Substitutions in a nanobody directed at a DUF3293 protein

The target was a DUF3293 domain-containing protein from Roseobacteraceae, possibly a single domain of it.

Target sequence: MDPSDVSSEKVAAYEATHYQVGSGTDAFVMRVGKFSANLNALFERNEKDCAIFITAFNPLGETQGIEANEEAQSRLYEQLCAITEVVIEGVGADPTGAWPPEASYLALGVDQKMAEHLGRSFRQDVVLWAGADAVPRLLFLR

Starting nanobody (VHH): DVQLQESGGGLVQAGGSLRLSCAASGSTLSEIVAGWWRQAPGKEREFVARIFLGEIIKLADSVKGRFTISIDSAENTLALQMNRLKPEDTAVYYCFAVDGDVYWGQGTQVTVSS

Predicted structure:
Amino acid sequence: MDPSDVSSEKVAAYEATHYQVGSGTDAFVMRVGKFSANLNALFERNEKDCAIFITAFNPLGETQGIEANEEAQSRLYEQLCAITEVVIEGVGADPTGAWPPEASYLALGVDQKMAEHLGRSFRQDVVLWAGADAVPRLLFLR
Amino acid sequence: DVQLQESGGGLVQAGGSLRLSCAASGSTLSEIVAGWWRQAPGKEREFVARIFLGEIIKLADSVKGRFTISIDSAENTLALQMNRLKPEDTAVYYCFAVDGDVYWGQGTQVTVSS
């Protein structure tokens, strides 16, 4: 019996993932359990103390069509923009290429309970969340 | 289908108070996130406040200590109590709710005279 419905293999994949935020020269990468100086700077600039990194792609970890993923991602974006003023495009990427990159969003000012609600609403197995310490961690939803 | 209807806007002198209401149908506000954004002429929309599950509250820094957000579950209405109003609070206030999609009200004008 695992601590969630997510397999140990999937947990290891999430922990290995590069959580890329933004694009161009201001882009940065977060890792599970690692302090992110760039995330901390983003918190300070925007006077926020927490963030969610979330995708609407492939609910329940199951591949679905491009149109379904794009529609879900659009609904996610609209919801994030309604609940906070700071939403930044991101990508969850496996540095070895074992997993396809997933378009994502970083949204600041989303407390942990709201982050869990959003993740469950979009049927995600996990979301990444960071509090004031700017150390991202996995929130297991199943 | 979710419908949202704002009321309670108007003209008030600086230092005064107003209470905005947002009546909802097609959704239960105490079970979702709902809140307020505002837009002053020529400016981008600005977050004001939200409440989640009727109890988890976030307020914009510019309104903390002056504004209070709440839900009346019996009437299924969202309220924004606005105290110690300043001219910079002048805007159209829009309520929103998230229930599968984002729904917006039509907006209600608040004007704070100096």

The target site comprised helical residues Arg75, Glu78, Gln79, Cys81, Ala82, Ile83, Lys113, Met114 and His117, and loop residues Thr84, Glu85, Gly109 and Asp111. Numbering ran sequentially along each chain, not by an antibody scheme. All structures and changes in binding were computed, and none was measured. Each step modified the best design so far, termed the template.

Step 1. F52Y/F96Q was predicted to make the nanobody bind far worse. In the template, Phe52 of CDR2 lay against target Lys113, Met114 and His117, and Phe96 of CDR3 against Ala82. The variant could not be placed reliably. Both substitutions added polar groups at packing positions, and either may have been responsible.

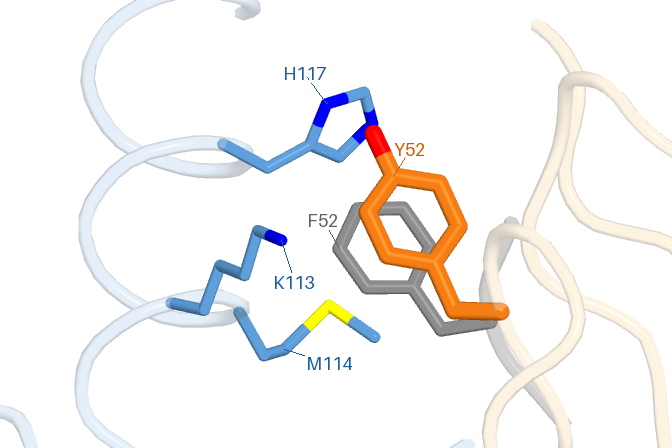
F52Y laid onto the template's pose near target Lys113, Met114 and His117, with the old side chain gray, the new one orange and target residues blue. Only one of the repeated predictions is pictured each time, with dashes for its possible hydrogen bonds; some don't hold up in repeat predictions, and the text doesn't count them.

Step 2. The V33I/G100R variant showed no predicted gain or loss. In CDR1, Ile33 kept valine's contacts with target Ile83 and Met114 and also reached His117. In CDR3, Arg100 retained glycine's backbone hydrogen bond to target Gln79. Binder Arg50 met Met114 but lost its salt bridge to Asp111. The template was unchanged.

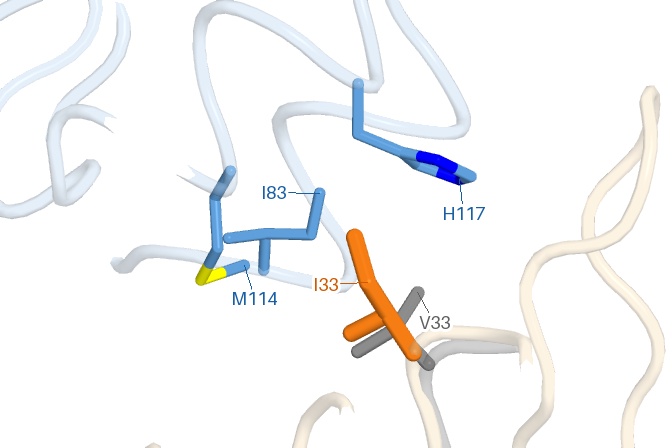
V33I with target Ile83, Met114 and His117.

Step 3. Against the template, G100Y likely tied on predicted binding and was not kept. The backbone hydrogen bond to target Gln79 persisted, and the new ring rested against Arg75. Aromatic rings commonly pair with arginine, but this contact brought no evident benefit here.

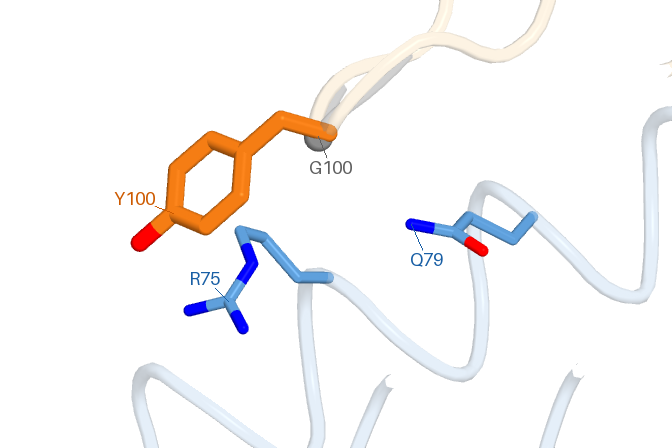
G100Y with target Arg75 and Gln79.

Step 4. After I56D/D101A, predicted affinity was higher, and the variant became the template. In CDR3, Asp101 had sat near target Glu78, whereas the uncharged Ala101 only grazed Gln79. In CDR2, Ile56 had contacted target Lys113, whereas Asp56 lay near the like-charged Asp111. Binder Phe96 gained contact with Ile83, and Arg50 gained Met114 while losing its salt bridge. Relief of repulsion at Glu78 was a plausible cause, but neither substitution was tested alone.

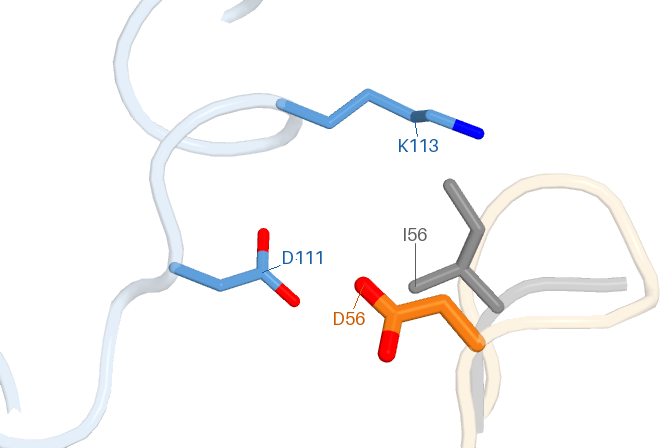
I56D with target Asp111 and Lys113.

Step 5. Modelled binding deteriorated sharply after V33G, and the variant was dropped. Val33 had covered target Ile83 and Met114, and without it no dependable complex emerged. Glycine probably left this hydrophobic patch unfilled and may have loosened CDR1.

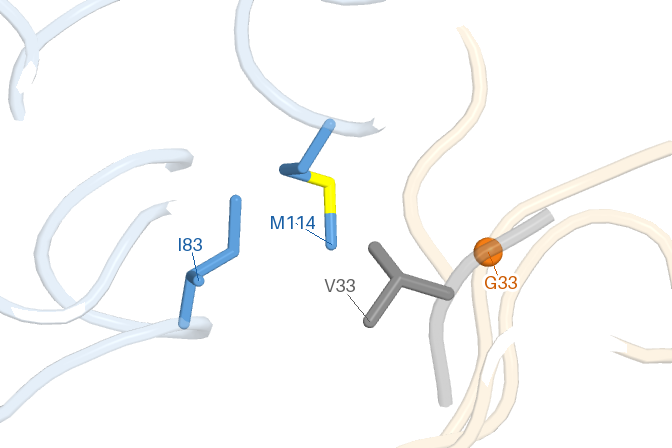
V33G with target Ile83 and Met114.

Step 6. According to the prediction, V33L made the binder much worse at holding the target. Although leucine kept a hydrophobic group available for target Ile83 and Met114, the binding geometry was again uncertain. Since isoleucine had been tolerated, the position may require branching at the beta carbon, which valine and isoleucine share.

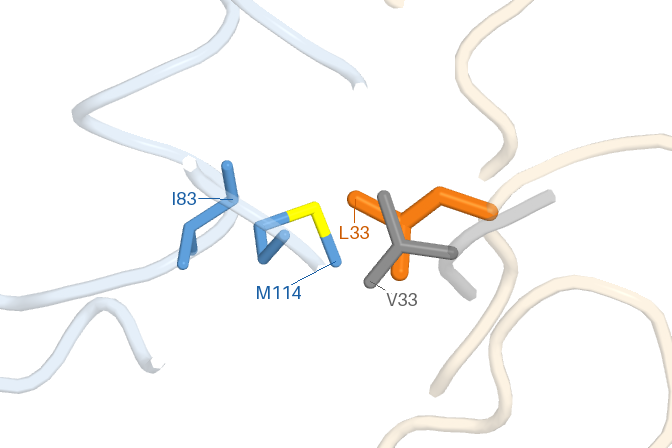
V33L with target Ile83 and Met114.

Step 7. F52L was predicted to make the nanobody bind better and was carried forward. Like phenylalanine, Leu52 contacted target Lys113, Met114 and His117. Framework Phe47 gained contact with Ile83 and a backbone hydrogen bond to Glu85. Binder Arg50 regained its salt bridge to Asp111, while both it and Val33 withdrew from Ile83. The smaller nonpolar side chain may have allowed the surfaces to settle together more favorably.

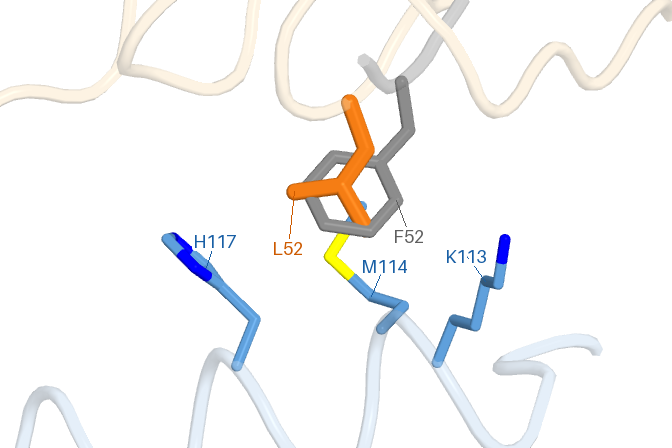
F52L with target Lys113, Met114 and His117.

Step 8. The R50K/V98T variant was dropped, with far worse predicted binding. Arg50 of CDR2 had paired with target Asp111 and touched Met114, while Val98 of CDR3 had rested on Gln79. No trustworthy arrangement was obtained. Lysine lacks arginine's broad hydrogen-bonding group and threonine replaces a methyl with a hydroxyl, so either could have mattered.

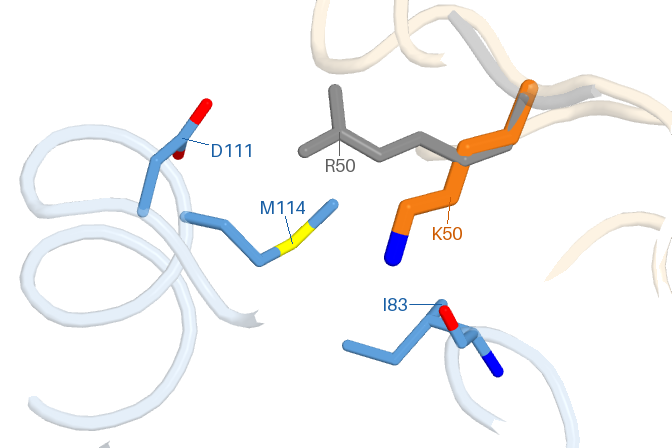
R50K laid onto the template's pose near target Ile83, Asp111 and Met114.

Step 9. Against the template, V33L/D56A lost heavily on predicted binding. Leu33 added target Ile83 to valine's Met114 contact, and Ala56 removed the like charge near Asp111 while touching Lys113, as Asp56 did in this template. Binder Arg50 gained hydrogen bonds to the backbone of Ile83 and Gly109, but Phe47 lost its hold on Ile83 and Glu85. Step 6 suggested leucine as the likelier cause.

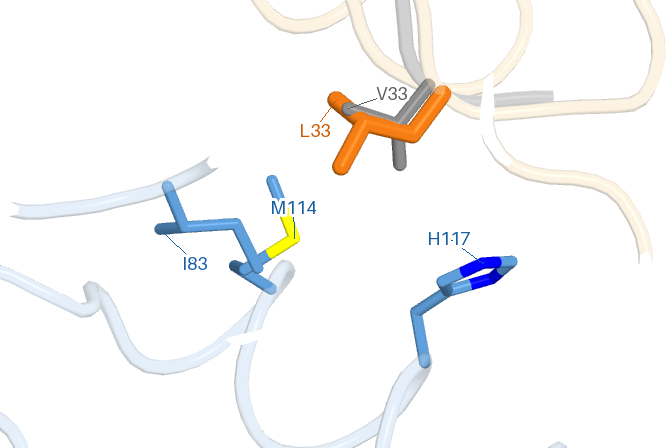
V33L with target Ile83, Met114 and His117.

Step 10. After F96R/V102M, predicted affinity was much lower. Phe96 had covered target Ala82 and Ile83, and Val102, also in CDR3, had fitted against Glu78, Gln79 and Ala82. The variant's placement was unreliable. A charge on that nonpolar patch may have been costly, although the longer methionine could also have interfered.

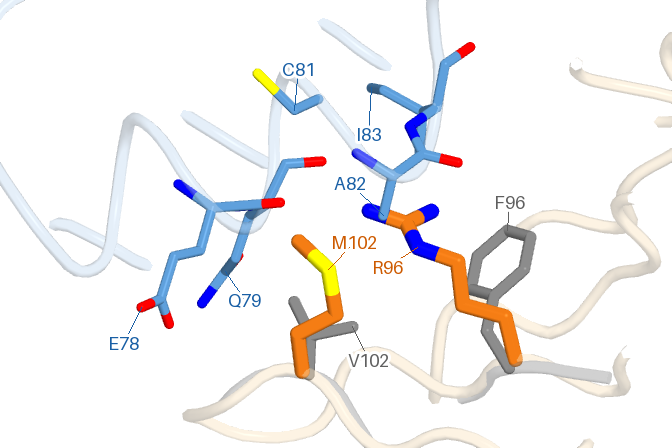
V102M and F96R laid onto the template's pose near target Glu78, Gln79, Cys81, Ala82 and Ile83.

Step 11. Modelled binding deteriorated greatly after F96Y. Tyr96 stayed against target Ala82 and hydrogen-bonded to its backbone, but both it and binder Phe47 lost contact with Ile83. The new bond apparently did not compensate for accommodating a hydroxyl, consistent with the losses in variants carrying Gln96 or Arg96.

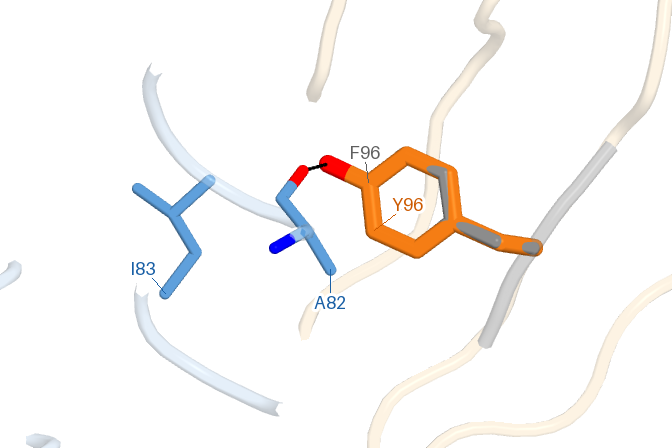
F96Y with target Ala82 and Ile83.

Step 12. According to the prediction, L52D/G100Y left the binder far less able to hold the target. Asp52 kept only target Met114 among leucine's partners and approached the like-charged Asp111. Tyr100 added a backbone hydrogen bond to Arg75. Binder Arg50 exchanged its salt bridge for contacts with Ile83 and Gly109, and Phe47 lost Ile83 and its bond to Glu85. As G100Y had been neutral earlier, the aspartate was the more probable cause.

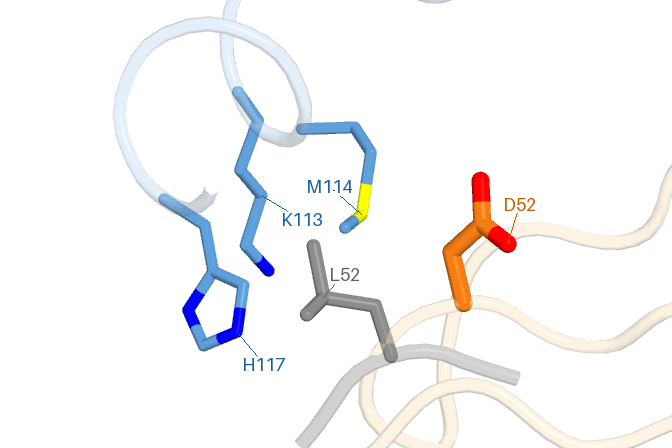
L52D with target Lys113, Met114 and His117.

Step 13. L53K/V98L was predicted to make no real difference to binding and was not adopted. Position 53 in CDR2 only brushed target His117, whether leucine or lysine, which probably explained its tolerance of a charge. Leu98 contacted Gln79 as valine had, without gaining a partner.

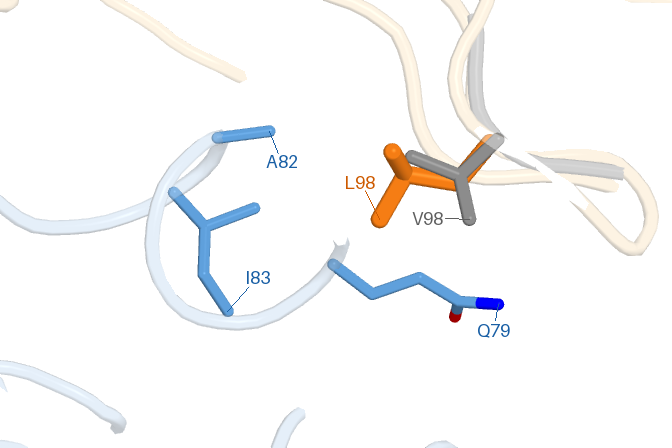
V98L with target Gln79, Ala82 and Ile83.

Step 14. The F96P/G100Y variant offered neither gain nor loss in predicted binding, so the template stood. Pro96 lost target Ile83 and scarcely reached Ala82, while Tyr100 added packing and a backbone hydrogen bond to Arg75. Binder Phe47 left Ile83, and Arg50 again traded its salt bridge for Ile83 and Gly109. Tyrosine may have offset the lost ring, or position 96 may tolerate shrinkage better than polarity.

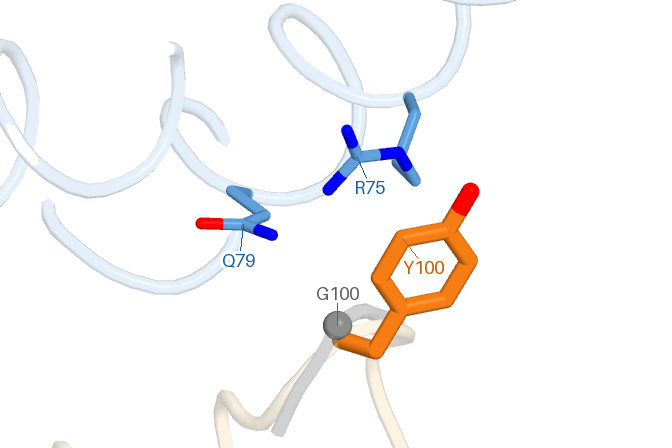
G100Y with target Arg75 and Gln79.

Step 15. Against the template, A101S likely tied on predicted binding and was set aside. Serine, like alanine, made only marginal contact with target Gln79. Both small, uncharged residues appeared acceptable at this peripheral position.

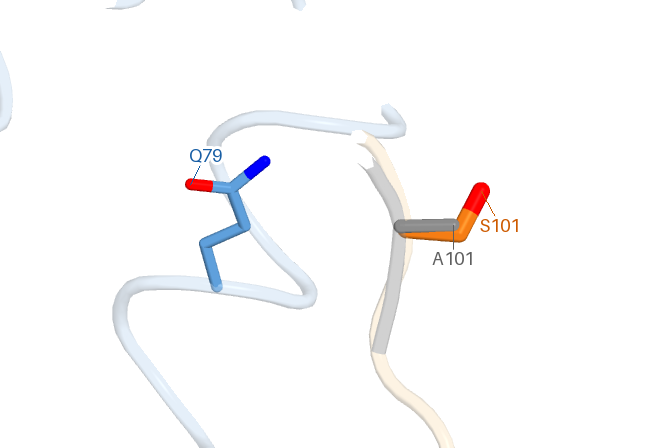
A101S with target Gln79.

Step 16. After V98I/G100Y, predicted affinity was higher, and both substitutions were retained. Ile98 extended valine's contact with target Gln79 to Ala82. Tyr100 kept the backbone bond to Gln79, lay against Arg75 and hydrogen-bonded to it through both backbone and side chain. Binder Phe96 lost Ile83. G100Y alone had tied on an earlier template, but V98I was never isolated, so the gain belonged to the pair.

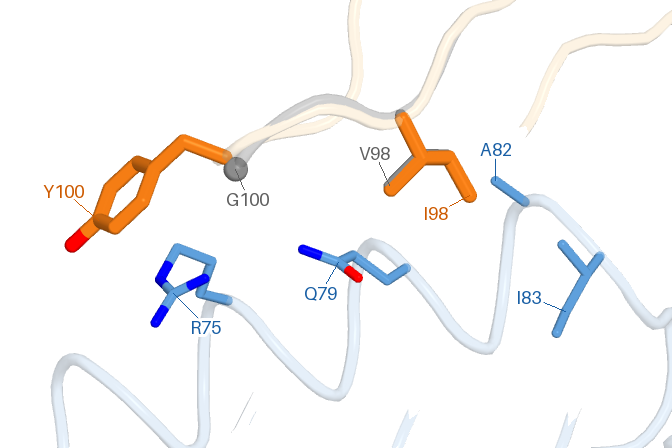
G100Y and V98I with target Arg75, Gln79, Ala82 and Ile83.

The best design overall carried F52L/I56D/V98I/G100Y/D101A. It was predicted to bind far better than the starting nanobody, and its interface was modelled with confidence.

Final sequence: DVQLQESGGGLVQAGGSLRLSCAASGSTLSEIVAGWWRQAPGKEREFVARILLGEDIKLADSVKGRFTISIDSAENTLALQMNRLKPEDTAVYYCFAIDYAVYWGQGTQVTVSS

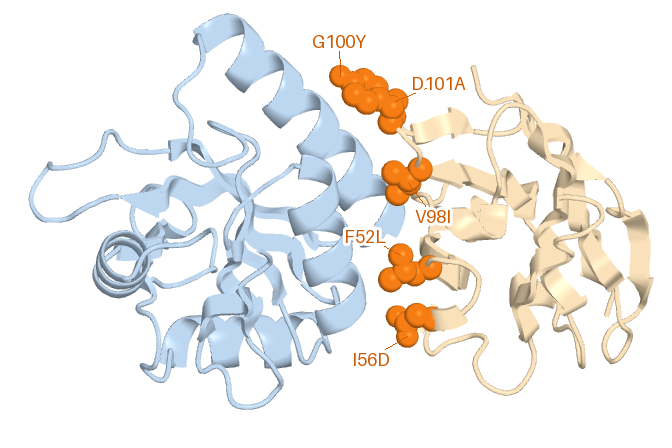
The final complex, with the target pale blue, the binder pale orange and side chains differing from the start as orange spheres.

Overall, the predictions favored nonpolar coverage of two target regions. Around Met114, they favored a beta-branched residue at binder position 33 and leucine at 52, with Arg50 alongside, although its salt bridge to Asp111 was not essential for a gain. Along the helix from Arg75 to Ile83, they favored nonpolar residues at 96, 98 and 102, with Ile98 accompanied by Tyr100 against Arg75. Framework Trp37, Arg45 and Phe47, never varied, held target Cys81 through Glu85 by packing and backbone hydrogen bonds. Binder positions 53 and 101 tolerated change, though the best design had no acid at 101, near target Glu78. The predictions argued against glycine or leucine at 33 and tyrosine at 96. On the weaker evidence of paired substitutions, they also disfavored polar or charged residues at 52, glutamine or arginine at 96, and R50K/V98T.